An arginine on a loop of the RNA polymerase sigma factor SigJ marked the target site, beside a helix bearing both basic and hydrophobic side chains. The binder was a 64-residue minibinder. No design here was made or tested; all structures and binding outcomes were computed.

Target sequence: MAERRRLLNLGYRMLGSVQDAEDVVQETYARWYALSEAQQRVIVTPLAWLTRVASRICLDQLASARVRRERYTGEWLPEPVRGGTTWTSAAGAGRTSGTGGDDPADRITLDESVSMGMLVILDSVTPAERVAFVLHDVFGTPFTEIAETVGRSPAACRQLASSARRRLAERRPVGGTTTEHRQVVSAFREACETGDLDSLVALLDPAVESRSDGGGKVRAALRPIAGADKVARFLLGLLRREPDVELVEEDINGTPGVTVAIAGTTIAVLAADVRDGLITDLWLVVNPDKLRAWTGTSTDTPTAR

Starting binder: MTEKLRKLVENQDPDWDDTINVLFESFDDADDEDKEELNELFDLYLRDDENREDALKEFVRRHS

Here is the predicted structure of the unmutated complex.
Amino acid sequence: MAERRRLLNLGYRMLGSVQDAEDVVQETYARWYALSEAQQRVIVTPLAWLTRVASRICLDQLASARVRRERYTGEWLPEPVRGGTTWTSAAGAGRTSGTGGDDPADRITLDESVSMGMLVILDSVTPAERVAFVLHDVFGTPFTEIAETVGRSPAACRQLASSARRRLAERRPVGGTTTEHRQVVSAFREACETGDLDSLVALLDPAVESRSDGGGKVRAALRPIAGADKVARFLLGLLRREPDVELVEEDINGTPGVTVAIAGTTIAVLAADVRDGLITDLWLVVNPDKLRAWTGTSTDTPTAR
Amino acid sequence: MTEKLRKLVENQDPDWDDTINVLFESFDDADDEDKEELNELFDLYLRDDENREDALKEFVRRHS
């Protein structure tokens, strides 16, 4: 159980897709059980072996996905997770900075949810950078082991992870708290429900970007829409088209966000980054293939995994 | 009023997804009167009005 959740966490952080992460986990275990019992017994650290195999599969899928996404209709966004990513955390499974052992402080890093914003940034780095960063900074894998997976020297892998970490650090919200983020999202939902353009514009950074992922299956802008007035008009116009929508505040990847539902069916998930009390980024996931787990718009998400 | 809008109208099968982006991109360079007309086009396209393409063609024709 803990090993499976650890691999699922790894796959999701590497691929940005729950479905793809589950496929990676399934393939990894299929390869383990294809080994004879004698072959399994010579593997000194099964968890390390599973992690290396899963990471190799993720690396290959990232390279293949980059080619496939050149043909993707519009923006490709990570698959959102309802609530936190606790199903992707594995208590006592991994360590950041290679500290080792089952230290409660090390588990705190793995218990943190990975936000939509973090996944979007990770999608902009190379496959090798992403794999090296996730393995080292999140899972505490030594660079000598990462080197075998990535096919580079340990020093190169250190530079790869450092590059990804720098990208994430440049995008970190300034001074924000979960409470401040939730307050902004609540005001955002209320402005959307009431159709209050001026209130909505006031919550948006002047340089806000809205990115929509319809996957070619539902209508969605193909490129970012930028600017507070334009983004506000875009959102209210879409909502006005569907008079029976229900807007629900929910945690998305452990961060306050909004879901949109019609007749109990979630049709959109709106994730946001907040900086200095203003929304700086909006990610609208409307691709139905990425919303299958969002069935039911009740305020209670099942606590089961 | 941009060449992007004119090229969209010349396209026999303009994509809604691309058209919505071009409309919002054209907004910044428009004068106040054109901005008002663009807002009306936004509304038509966002609610998927059946007359949206004819309205776009007429807008481009008047501003060519």

All substitutions were in the binder, and residues numbered above 64 belong to the target.

## Step 1: Positions 16, 21 and 46

Checked in silico, Trp16Phe, Asn21Gln and Leu46Ala looked like a downgrade from the starting design. On binder helix 2, Trp16 had rested against Arg219 and Ala220, while Asn21 hydrogen-bonded to the target loop's backbone. On helix 3, Leu46 had covered Phe234, Gly237 and Leu238. The variant could not be placed reliably, leaving the cause open.

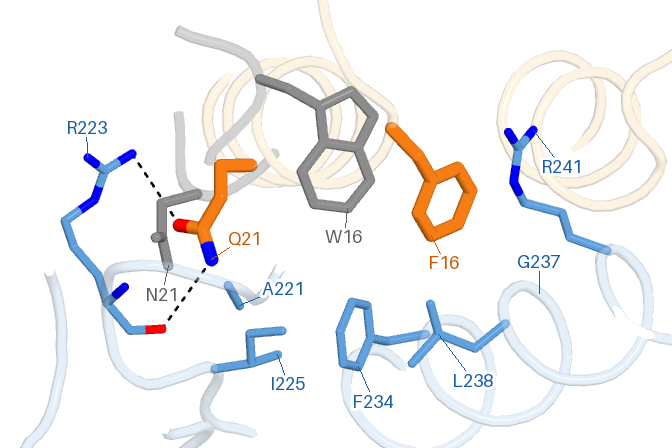
Asn21Gln and Trp16Phe near target Arg223 and Phe234, with old side chains gray, new ones orange and target residues blue. These views use one predicted model apiece and draw its polar contacts as dashes; some don't hold up in repeat predictions, and the text doesn't count them.

## Step 2: Positions 16, 21 and 25

Trp16Phe, Asn21Gln and Glu25Asp reduced predicted engagement relative to the starting design. Glu25 on helix 2 had formed a salt bridge with Arg223, and aspartate offered the same charge with less reach. Without a dependable pose, no single substitution could be blamed.

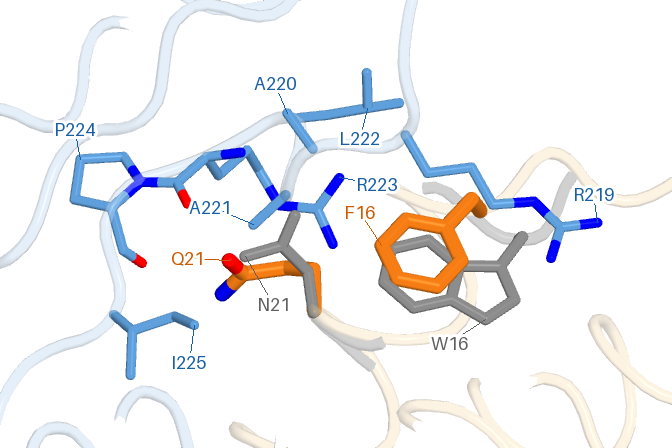
Asn21Gln and Trp16Phe, overlaid on the earlier pose beside target Arg219 through Ile225.

## Step 3: Positions 39, 42 and 48

Asn39Asp, Phe42Ile and Asp48Asn greatly boosted predicted affinity. On helix 3, Asn39 had only grazed Arg233, whereas Asp39 formed a salt bridge with it. Position 42 made no lasting contact either way. Loop residue 48 gave up its salt bridge to Arg219 but stayed against it, and Asp17 gained a backbone hydrogen bond with Leu222. The new charge pair plausibly helped, though it was not tried alone. All three substitutions were carried forward.

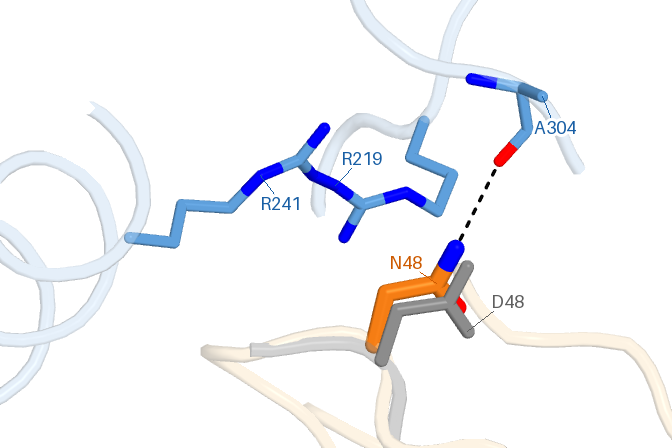
Asp48Asn with target Arg219 and Arg241.

## Step 4: Positions 17, 24 and 27

In the presence of Asp17Gln, Phe24Ser and Phe27Tyr, modelled binding appeared sharply diminished. Asp17 had hydrogen-bonded to the target loop, Phe24 had lain against Ile225, Lys230 and Phe234, and Phe27 had scarcely reached Arg233. No trustworthy pose emerged, but small, polar serine probably could not replace the Phe24 ring.

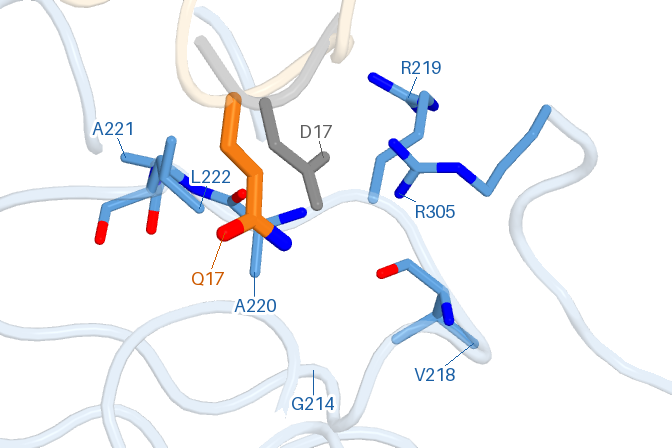
Asp17Gln, overlaid on the earlier pose near target Ala220 and Leu222.

## Step 5: Positions 17, 28 and 48

With Asp17Trp, Asp28Glu and Asn48Pro in place, the binder was predicted to underperform the best design so far. In a shifted pose, Trp17 reached Phe234 and Leu238 but lacked the old hydrogen bonds to the loop. Glu28 on helix 2 lost the salt bridge to Lys230, and Pro48 left Arg219. The added hydrophobic contact apparently did not repay these losses.

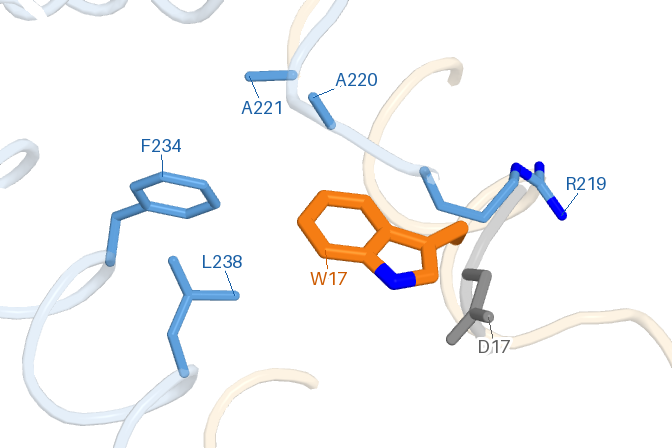
Asp17Trp near target Ala220, Phe234 and Leu238, with the old binder overlaid on the new pose.

## Step 6: Positions 21 and 46

Once the binder carried Asn21Gln and Leu46Ala, its affinity was expected to rise. The longer Gln21 kept the hydrogen bonds to the backbone of Leu222 and Arg223, adding others to the Pro224 backbone and Arg223 side chain. Ala46 settled against Arg233, its backbone bonding to Arg240. As the pose shifted, Trp16 moved onto Phe234, Gly237 and Leu238, perhaps because the smaller alanine had vacated that patch. Both substitutions were kept.

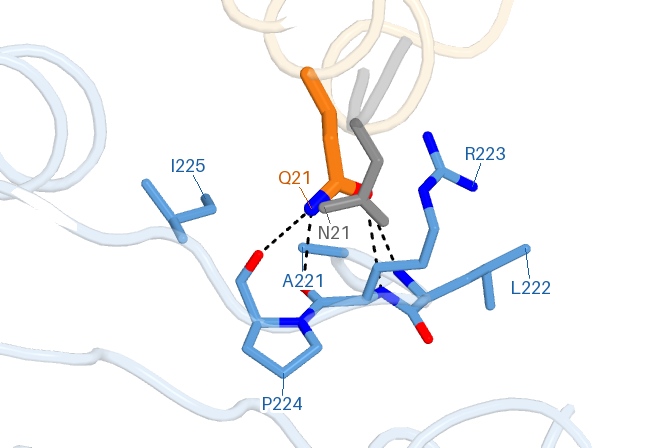
Asn21Gln with target Leu222, Arg223 and Pro224.

## Step 7: Positions 28, 47 and 52

Evaluated computationally, Asp28Tyr, Arg47Phe and Arg52Lys looked like a major downgrade. Asp28 had paired with Lys230, Arg47 had brushed Arg240, and Arg52 on helix 4 had sat near the like-charged Arg241. The new pose was uncertain, but removing the acid opposite Lys230 was a likely cost.

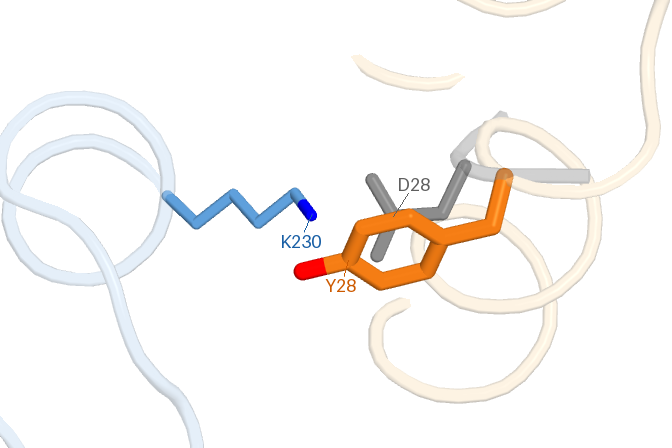
Asp28Tyr, overlaid on the earlier pose beside target Lys230.

## Step 8: Positions 21, 25 and 48

Gln21Phe, Glu25Gln and Asn48Glu left predicted engagement far below that of the best design so far. No convincing pose was found. Chemically, phenylalanine could not supply the side-chain hydrogen bonds of Gln21, nor could neutral Gln25 form a salt bridge with Arg223. Whether Glu48 preserved the hydrogen bond that Asn48 had made to Arg241 was unknown.

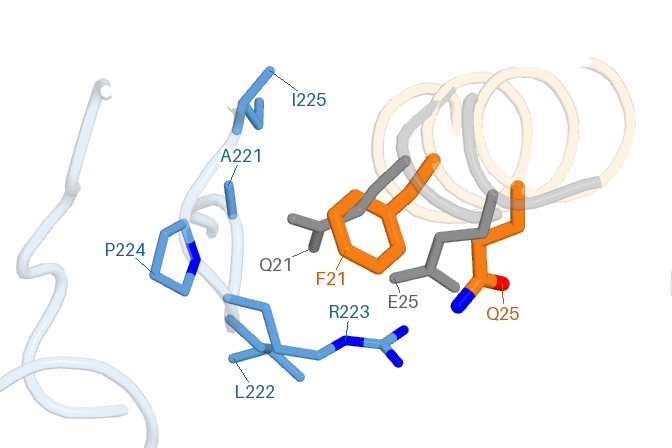
Gln21Phe and Glu25Gln with target Ala221 through Ile225.

## Step 9: Positions 16, 17 and 25

Trp16Phe, Asp17Pro and Glu25Asp raised computed affinity. Phe16 retained the tryptophan's contacts with Phe234, Gly237, Leu238 and Arg241, and Asp25 still paired with Arg223. Pro17 touched Ala221 as well as Ala220, and its rigid ring may have suited the start of helix 2. Gln21 gained packing against Ala221 and Ile225 but lost its bond to Pro224.

All three were carried forward. Every substitution from the first two steps was now present, suggesting that their value depended on the surrounding sequence.

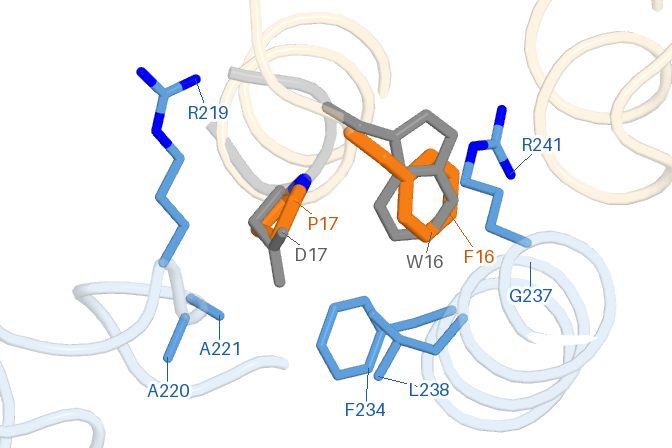
Trp16Phe and Asp17Pro with target Ala220, Ala221, Phe234 and Leu238.

## Step 10: Positions 16 and 21

With Phe16Tyr and Gln21Arg present, modelled binding appeared diminished. Tyr16 kept the ring's packing and added hydrogen bonds to the backbone of Arg233 and Phe234. Arg21, however, lost the bonds to the loop backbone and put a positive charge beside Arg223, making it the likelier cause.

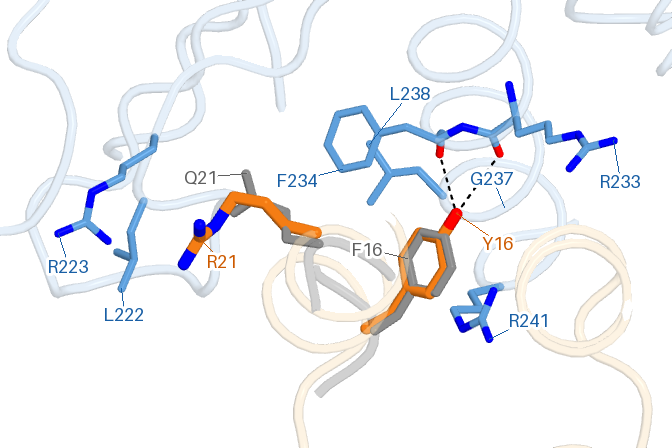
Phe16Tyr and Gln21Arg with target Arg223, Arg233 and Phe234.

## Step 11: Positions 17, 46 and 52

With Pro17Lys, Ala46Val and Arg52Leu in place, the binder was predicted to trail the best design so far by a wide margin. Pro17 had fitted against Ala220 and Ala221, and Ala46 against Arg233. Lysine may have been repelled by the basic site, or branched valine may have fitted poorly, but no reliable pose was available to judge either idea.

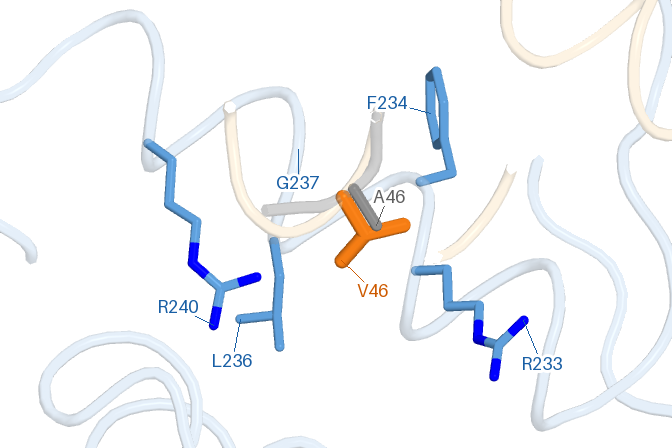
Ala46Val, overlaid on the earlier pose near target Arg233 and Arg240.

## Step 12: Positions 25 and 52

Given Asp25Gln and Arg52Trp, the binder's affinity was expected to fall. Neither new side chain held a steady contact with the target. Losing the salt bridge to Arg223 seemingly outweighed any relief from removing the positive charge near Arg241.

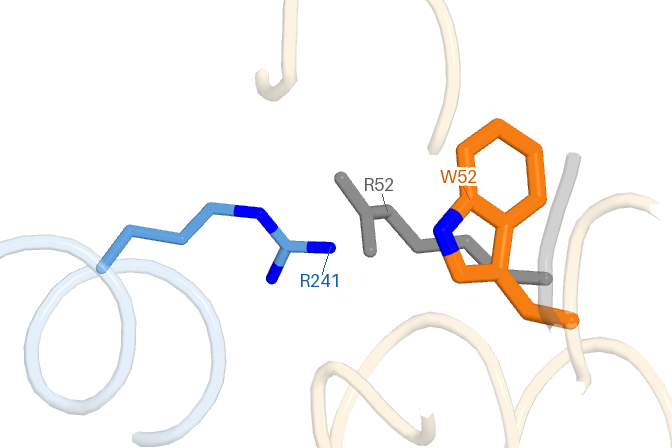
Arg52Trp with target Arg241.

## Step 13: Positions 15, 24 and 52

In silico, Asp15Leu, Phe24Tyr and Arg52Lys looked like a severe downgrade. Loop residue 15 traded its salt bridge with Arg219 for contact with Thr73 and Leu222. Tyr24 hydrogen-bonded to the Lys230 backbone but left Ile225, and Lys52 had no stable partner. The binder shifted and Phe16 came off its hydrophobic patch, probably an expensive loss.

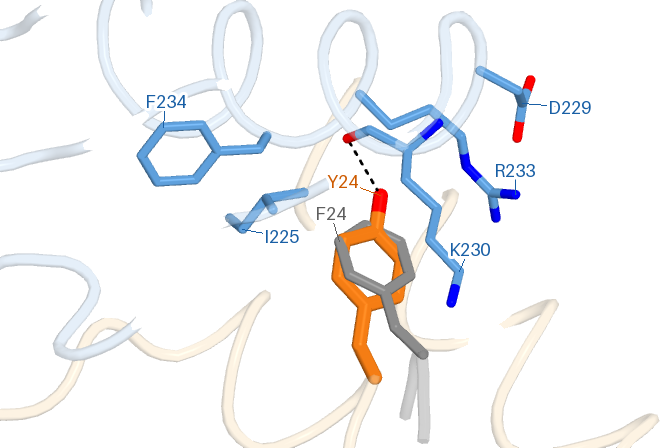
Phe24Tyr with target Ile225, Lys230 and Phe234.

## Step 14: Positions 16, 18 and 52

Phe16Arg, Asp18Glu and Arg52Leu strongly reduced predicted engagement. Arg16 abandoned Phe234, Gly237, Leu238 and Arg241, and only skimmed Arg219. Positions 18 and 52 had little contact before or after, so loss of the aromatic ring seemed the main cause.

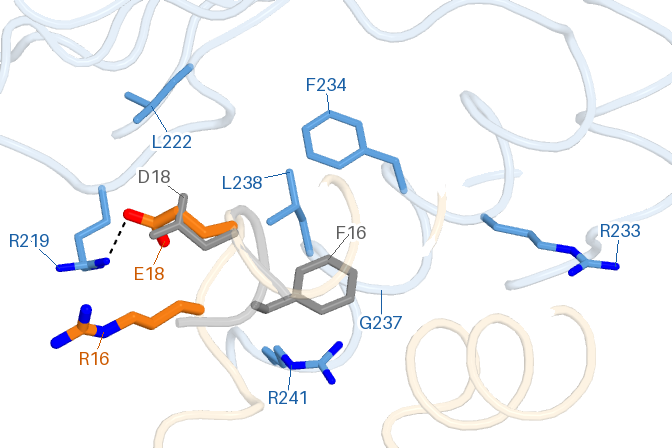
Phe16Arg and Asp18Glu with target Arg219, Leu222, Phe234 and Leu238.

## What the predictions favored

The best design overall came from step 9 and was predicted to bind far better than the start. It carried Trp16Phe, Asp17Pro, Asn21Gln, Glu25Asp, Asn39Asp, Phe42Ile, Leu46Ala and Asp48Asn.

Final binder: MTEKLRKLVENQDPDFPDTIQVLFDSFDDADDEDKEELDELIDLYARNDENREDALKEFVRRHS

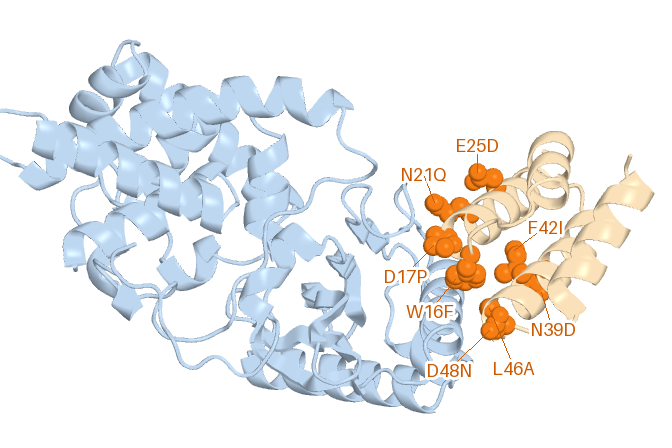
The final complex, with the target pale blue, the binder pale orange and side chains changed from the start as orange spheres.

The predictions favored a hydrophobic center, with binder Phe16 on the target's Phe234, Gly237 and Leu238, Ile20 against Phe234, and Phe24 against Ile225 and Lys230. The target loop suited a neutral hydrogen-bonding amide at binder position 21, with proline at 17. Along the target helix, the best design placed a small alanine at 46 and an asparagine at 48. Acids at 15, 25, 28 and 39 surrounded this center, pairing with Arg219, Arg223, Lys230 and Arg233, respectively.

Because substitutions came in groups, these individual preferences remained inferences. The predictions argued against positive charges at 16, 17 or 21, against removing the acids at 15, 25 or 28, and against giving up aromatic packing at 16 or 24.